Minibinder variants against a YCII-related domain protein

The target is a YCII-related domain-containing protein from Actinomycetes, and the sequence used here may be a single domain of it. The binding site combines a helical face with neighbouring strands, and the binder is an 87-residue miniprotein. All structures and outcomes below are predictions from a structural model, plausible but not checked by experiment.

Target sequence: MRFMMTVNGGGAPADEQLYAEMGRFVEELTRAGVLLATGGLDRGTHVAASGGKLTLTDGPFTESKEVIVSFALIEVRSKEEAVELAGRFWKIVGDGEGDIRQVFGPDA

Starting binder: HHFAFGLFPAENKKDVKVYLKFFKRRVKKVQDEVDDEELRELLDELRDAIQEVADEVDELDDDELMRRVHALMQTYMAIAREIARRQ

In the starting design, binder residues 2 to 9 run across the site. Binder Gly6 makes a backbone hydrogen bond to target Ser70, and binder Leu7 rests on a hydrophobic patch formed by target Met22, Val26 and Phe89. The binder's first helix lies along target Tyr19, Ala20 and Glu27, while its third meets target Thr30, Leu35, Leu36, Thr38 and Gly40. Both chains have an Asp15 and a Tyr19. Each trial mutates the best design so far, initially the starting binder, and is compared with it.

Trial 1, Asp15→Leu + Tyr19→Trp + Tyr76→Gln, gives a far poorer predicted binder. Beforehand, binder Tyr19 in the first helix lies against target Tyr19, binder Asp15 grazes target Ala14 and Tyr19, and binder Tyr76 in the third helix just reaches target Glu27. The variant cannot be placed reliably on the target. The lost charge or the bulkier ring could be responsible, but the mutations are not separated.

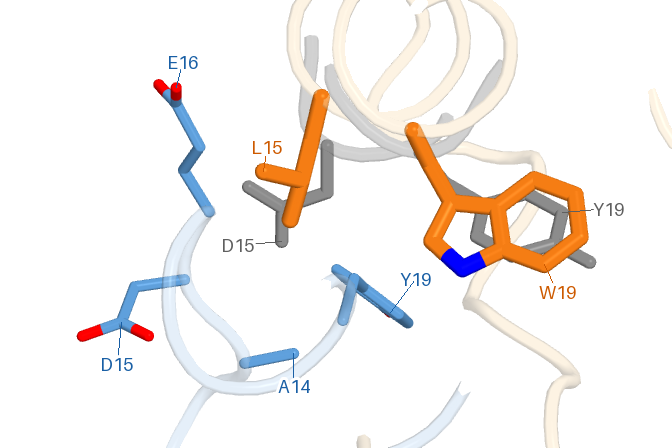
Binder Asp15→Leu + Tyr19→Trp, with old side chains in gray, new ones in orange, and target Ala14, Asp15, Glu16 and Tyr19 in blue. Throughout, dashed lines are the polar contacts of just the one model drawn; a bond that most other predictions lack is treated as absent in the text.

In trial 2, Leu7→Ile + Arg26→Met + Arg81→Ile, computed binding goes down. Binder Arg26 had a salt bridge to target Glu27, and binder Arg81 hydrogen-bonded to the backbone of target Leu35 and Leu36. Nonpolar side chains can do neither job, and isoleucine also changes the shape offered to the hydrophobic patch. Any of these may contribute, and the variant's position is uncertain.

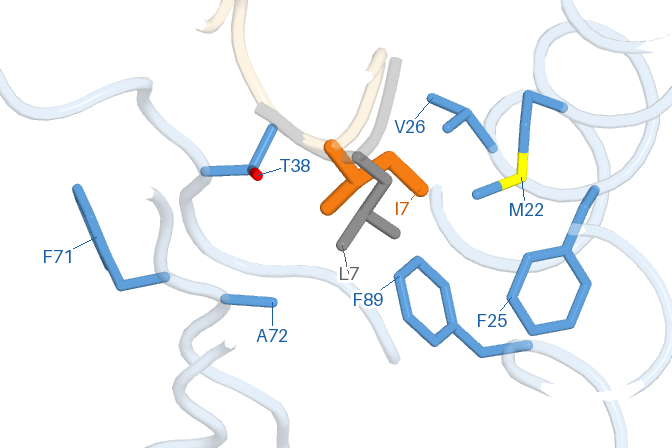
Binder Leu7→Ile among target residues including Met22, Phe25, Val26 and Phe89.

Trial 3 makes His2→Asn, and predicted binding is about the same. In this loop near the binder's N-terminus, both side chains lean on target Val69, so the contact apparently does not need the histidine ring. His2 is retained.

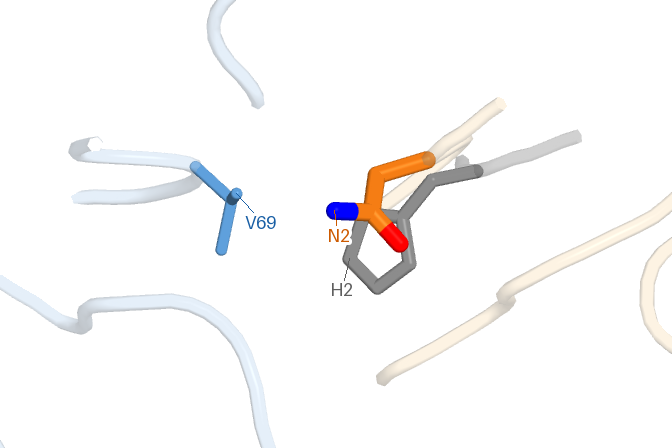
Binder His2→Asn beside target Val69.

With Asp15→Tyr in trial 4, the predicted effect is strongly negative. The binder's aspartate only brushes target Ala14 and Tyr19, and the variant has no dependable placement, so the contacts do not explain a loss this large. Perhaps a large ring fits badly at this end of the first helix, or the aspartate supports the binder's local structure.

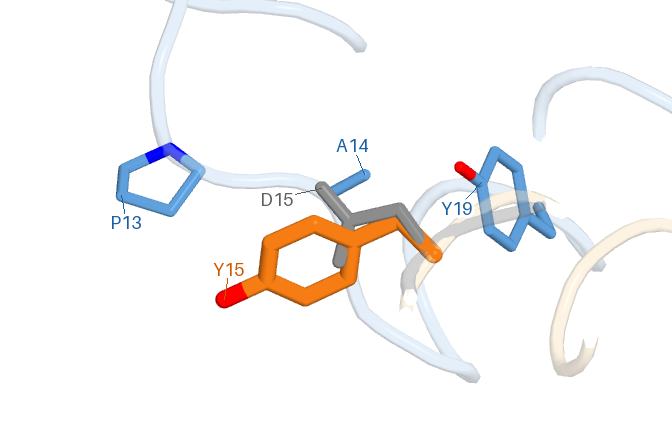
Binder Asp15→Tyr, overlaid on the earlier design's pose, with target Pro13, Ala14 and Tyr19.

The Gly6→Phe variant of trial 5 is predicted to bind more weakly. The binder's loop glycine hydrogen-bonds through its backbone to target Ser70, and with phenylalanine the model finds no convincing complex. A likely reason is that a bulky ring is hard to accommodate where the backbone runs so close to a target strand.

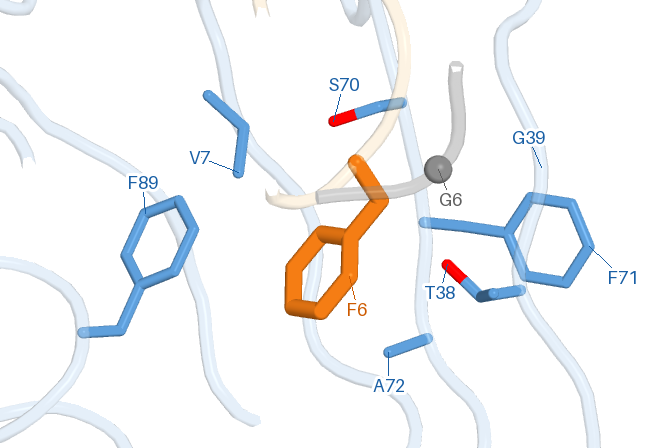
Binder Gly6→Phe near target Thr38, Gly39, Ser70, Phe71 and Ala72.

Trial 6 combines Gly6→Asn + Ala10→Phe + Arg26→Asn and yields a poorer predicted binder. It adds a side chain next to the hydrogen bond with target Ser70, puts a ring where binder Ala10 scarcely meets target Tyr19, and removes the charge paired with target Glu27. The resulting complex is too uncertain to show which matters most.

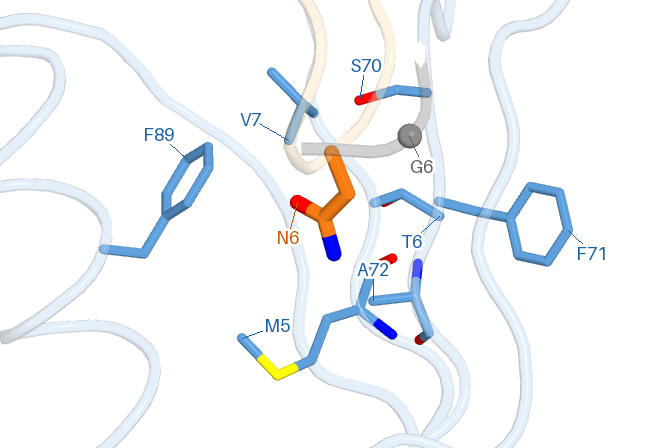
Binder Gly6→Asn, superimposed on the earlier design's pose, near target Val7, Ser70, Phe71 and Ala72.

Trial 7 is Leu7→Lys, and computed binding goes down sharply. The binder's leucine sat against target Met22, Val26 and Phe89, and no trustworthy arrangement emerges for the lysine variant. Burying a charge costs its interactions with water, and these nonpolar residues offer nothing in exchange, which probably accounts for the loss.

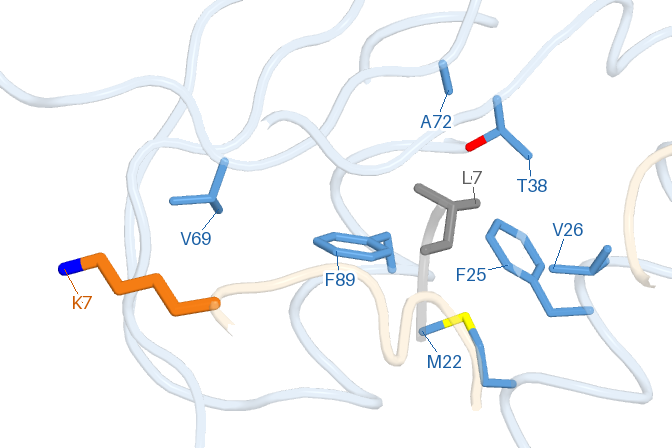
Binder Lys7 replacing Leu7, laid over the earlier design's pose, with target Met22, Phe25, Val26 and Phe89.

For trial 8, Phe8→Gln + Asp15→Ser + Val30→Asn, the predicted effect is negative. Binder Phe8, in the second strand, covered target Tyr19, Met22, Gly23 and Val26, whereas binder Asp15 and Val30 made only marginal contact. It is tempting to blame the lost ring, but the mutations come together and the new contacts cannot be established.

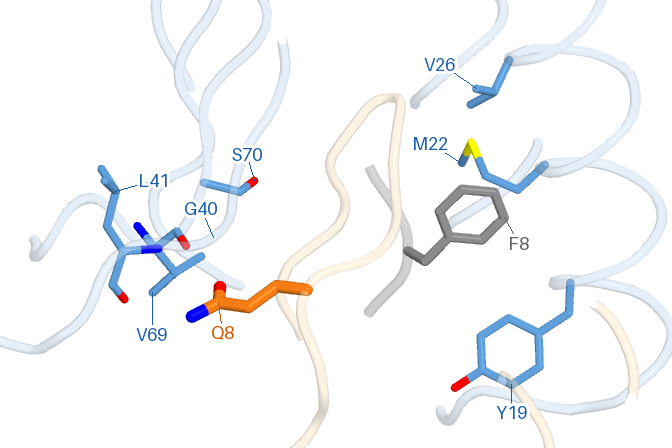
Binder Phe8→Gln, overlaid on the earlier design's pose, with target Tyr19, Met22, Val26 and Val69.

Trial 9, Gly6→Ser + Leu7→Tyr + Ala10→Lys, produces a design predicted to bind more weakly. All three mutations lie in the binder segment that passes target Ser70, the hydrophobic patch and target Tyr19. Each adds a polar or charged group, and the tyrosine hydroxyl may suit the patch poorly. Without a reliable model of the complex, this remains a guess.

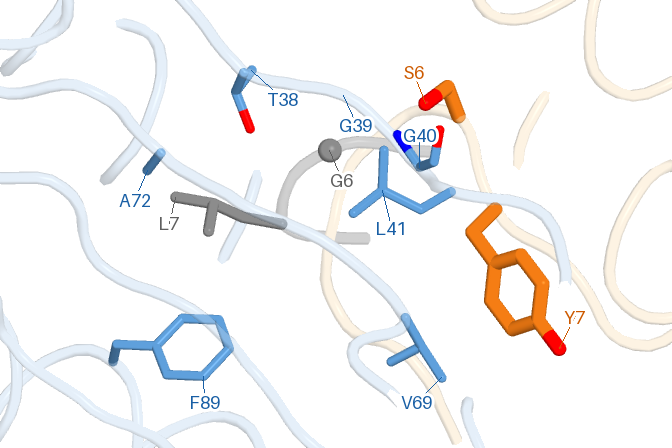
Binder Gly6→Ser + Leu7→Tyr, placed on the earlier design's pose, near target Thr38, Gly39, Ala72 and Phe89.

Asp15→Pro + Phe22→Leu + Arg81→Tyr, in trial 10, makes a much poorer predicted binder. Binder Phe22 lay against target Tyr19 and Ala20, and binder Arg81 bonded to the backbone of target Leu35 and Leu36. How the variant would sit is unclear. Losing the arginine's hydrogen bonds could hurt, as could a smaller side chain or a rigid proline in the first helix.

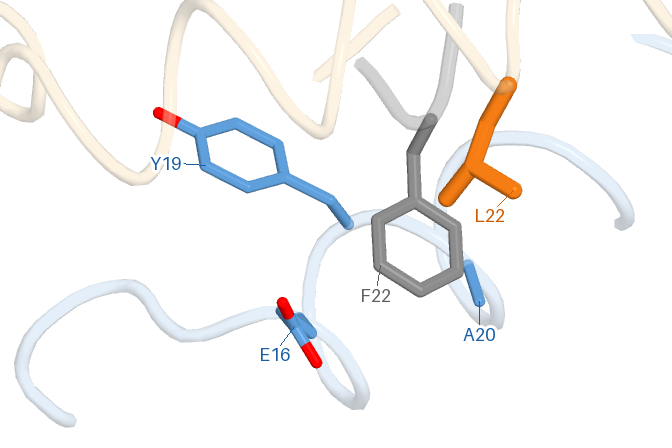
Binder Phe22→Leu facing target Glu16, Tyr19 and Ala20.

Trial 11, Val30→Lys, leaves computed binding essentially unchanged. The valine, in the binder's first helix, hardly reaches target Glu27 and Arg31, and the lysine makes no lasting contact. Elsewhere, binder Lys21 gains packing and a salt bridge with target Glu16, with no evident net benefit. The starting binder remains the best design so far.

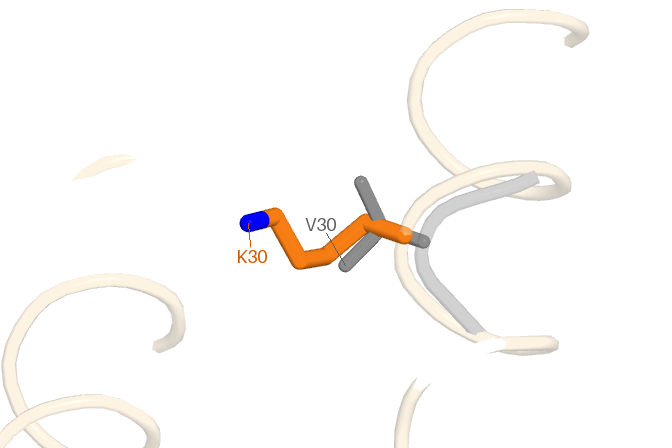
Binder Val30→Lys, with the old binder overlaid on the new pose and no target residue near enough to draw.

In trial 12, the Val18→Leu variant is predicted to bind far more tightly. Valine at this first-helix position touched only target Tyr19, while the longer leucine also reaches target Asp15 and Glu16. Further away, binder Ala4 gains a backbone-to-backbone hydrogen bond with target Gly40, and binder Ala84 meets target Arg31. Binder Glu33 also comes close to the like-charged target Glu27. These scattered changes suggest that the whole binder settles differently, so the benefit may extend beyond local packing. Leu18 is carried forward.

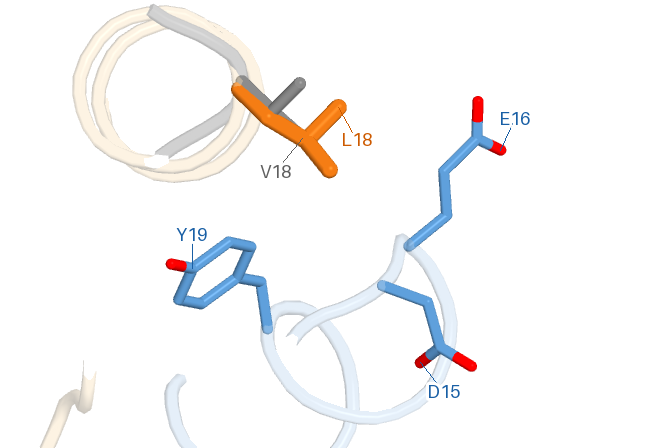
Binder Val18→Leu alongside target Asp15, Glu16 and Tyr19.

Trial 13 introduces Tyr19→Lys, with a large negative predicted effect. The lysine still lies against target Tyr19, and binder His2 gains contact with target Val69. However, binder Gly6 loses its hydrogen bond to target Ser70, binder Leu7 leaves target Val26, and binder Phe8 leaves target Gly23. The binder's tyrosine may therefore help hold that segment in place, which a flexible, charged chain would do less well.

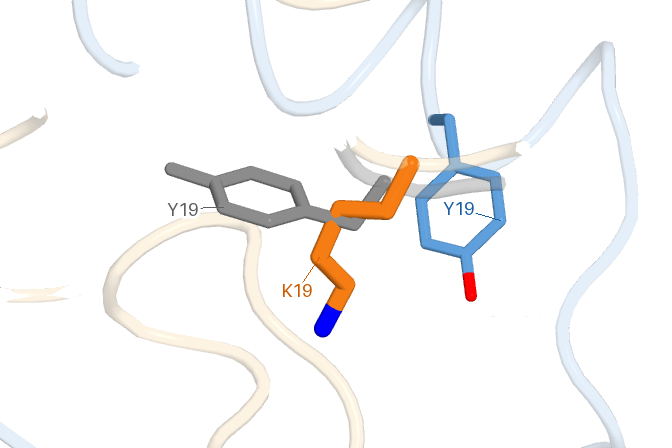
Binder Tyr19→Lys next to target Tyr19.

With Leu7→Phe + Phe22→Val + Ala80→Leu in trial 14, computed binding goes up. Binder Phe7 keeps the leucine's contacts with target Met22, Val26, Ala72 and Phe89 and adds target Phe25. Binder Val22, though smaller than before, still meets target Glu16, Tyr19 and Ala20. In the third helix, where Ala80 only skimmed the surface, binder Leu80 rests on target Glu27, Thr30 and Arg31.

Binder Arg25 also gains a salt bridge to target Glu16, binder Tyr76 a hydrogen bond to target Glu27, and binder Arg81 contact with target Thr30, while binder Glu33 no longer crowds target Glu27. Fuller packing at positions 7 and 80 is a plausible cause, though no mutation is isolated. All three join Leu18 in the best design so far.

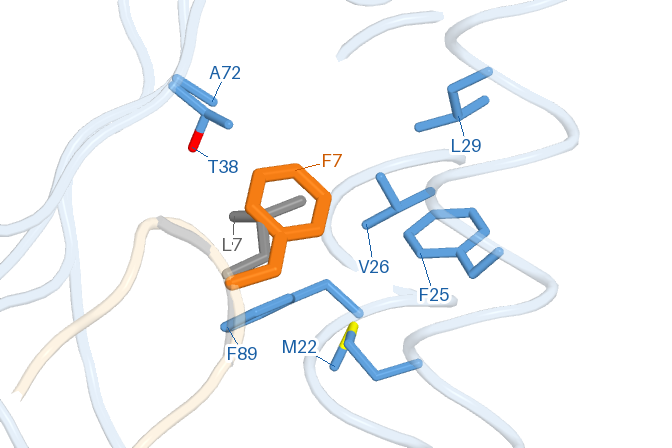
Binder Leu7→Phe among target Met22, Phe25, Val26, Leu29, Thr38, Ala72 and Phe89.

Trial 15, Met77→Leu, has a roughly neutral predicted effect. The methionine in the binder's third helix spans target Thr30, Leu35 and Thr38, whereas the shorter, branched leucine keeps only Thr30. The extra reach seems to contribute little, but with nothing gained, Met77 stays.

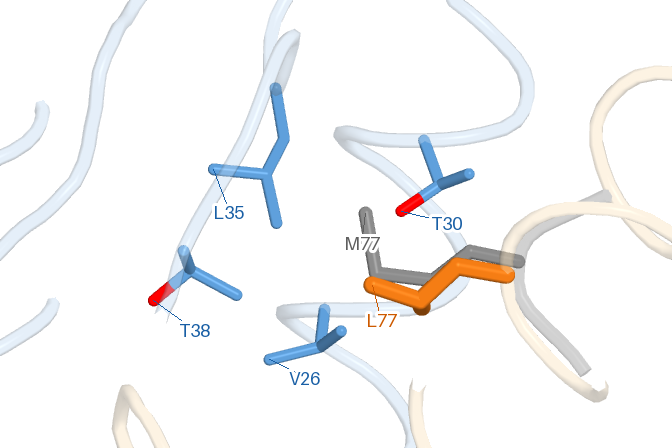
Binder Met77→Leu with target Val26, Thr30, Leu35 and Thr38.

Trial 16 makes Gly6→Ser + Ala10→Ile + Leu18→Ile, and computed binding holds about level. Binder Ser6 keeps the backbone bond to target Ser70, touches target Thr38 and Gly39, and hydrogen-bonds to that threonine. Binder Ile10 settles on target Tyr19, and binder Phe7 adds target Leu29 and Thr38. Binder Ile18 keeps target Glu16 and Tyr19 but loses target Asp15. Gains and losses may cancel, or all may be small. None of these mutations is kept.

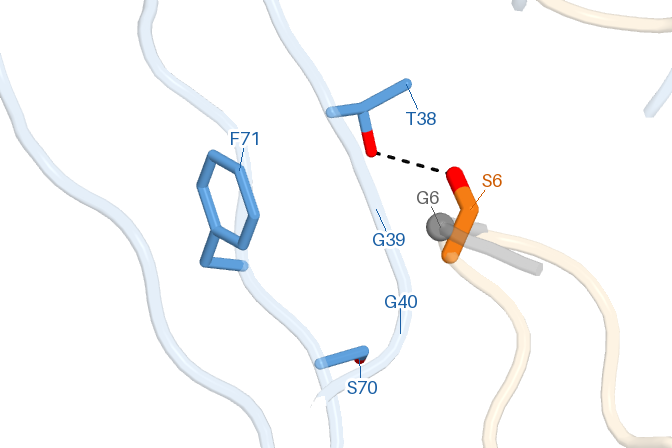
Binder Gly6→Ser near target Thr38, Gly39, Gly40, Ser70 and Phe71.

The Leu18→Asn variant of trial 17 is predicted to bind about as well as the best design so far. Asparagine gives up the leucine's packing against target Asp15, Glu16 and Tyr19, keeping only a glancing contact with the tyrosine. Given trial 12, the local contacts do not explain this tolerance. Possibly the mutations from trial 14 make the interface less dependent on position 18. The leucine is retained.

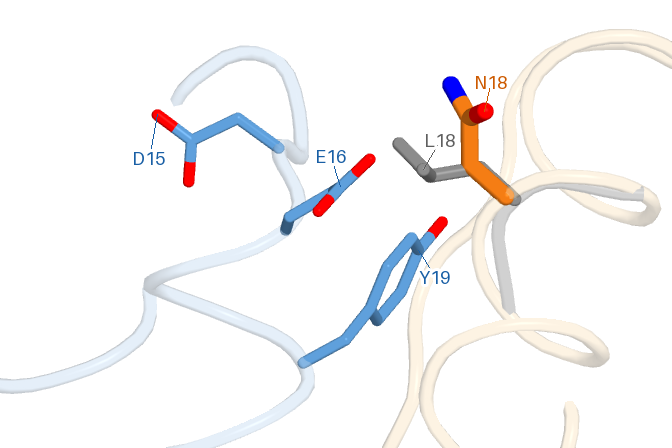
Binder Leu18→Asn beside target Asp15, Glu16 and Tyr19.

In trial 18, Phe8→Gly makes little difference to computed binding. The binder's ring covered target Tyr19, Met22, Gly23 and Val26, while glycine only grazes target Met22 and Val93. The contacts do not account for so mild a result, which cautions against blaming trial 8 on this position alone. The mutation is not adopted.

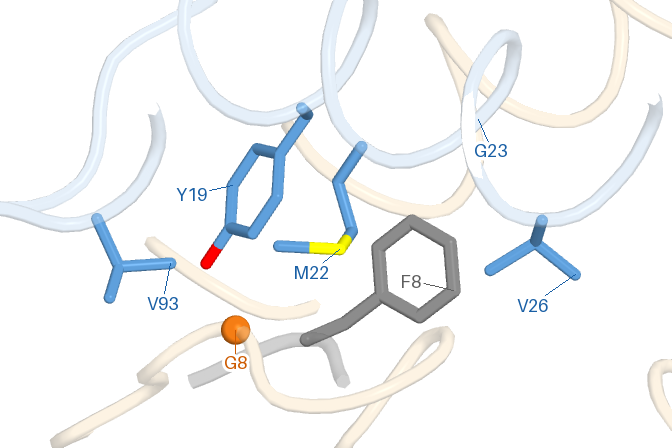
Binder Phe8→Gly with target Tyr19, Met22, Gly23, Val26 and Val93.

The best design overall is that of trial 14, which differs from the start by Leu7→Phe + Val18→Leu + Phe22→Val + Ala80→Leu. It is a far better predicted binder than the starting design, and its interface is modelled with confidence.

Final binder: HHFAFGFFPAENKKDVKLYLKVFKRRVKKVQDEVDDEELRELLDELRDAIQEVADEVDELDDDELMRRVHALMQTYMAILREIARRQ

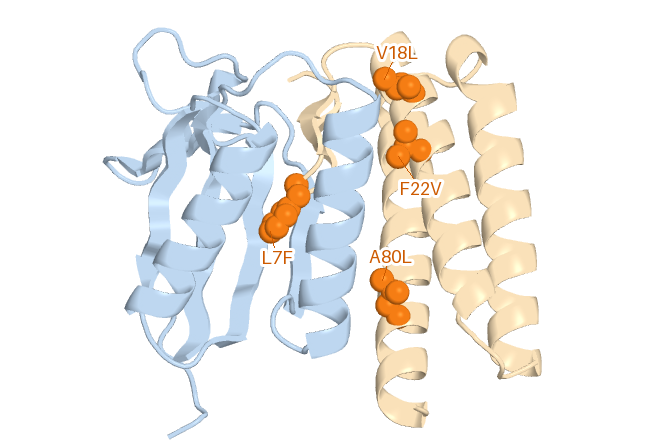
The whole final complex, with the target in pale blue, the binder in pale orange and side chains that differ from the start as orange spheres.

The predictions favor a binder with a large nonpolar side chain at position 7, leucine or phenylalanine, on the patch around target Met22, Val26 and Phe89. Beside it, they favor a small residue at binder position 6 that preserves the backbone bond to target Ser70: glycine serves, and serine is tolerated in one of the two combinations tried. In the binder's first helix they favor keeping Asp15 and Tyr19. Leucine is much preferred to valine at position 18, although isoleucine and asparagine are tolerated in the later background. Binder Phe8 and Met77 make broad contacts, yet each can be trimmed in that background at little predicted cost.

Around this core, the favored design pairs binder Lys21 and Arg25 with target Glu16, and binder Arg26 and Tyr76 with target Glu27. It sets binder Leu80 against target Thr30 and Arg31, and bonds binder Arg81 to the backbone of target Leu35 and Leu36, though none of these roles is tested alone. The predictions argue against lysine at binder positions 7 or 19 and against a bulky ring at 6 or 15. More tentatively, since the evidence comes only from combined mutations, they also argue against giving up the binder's arginines at 26 and 81.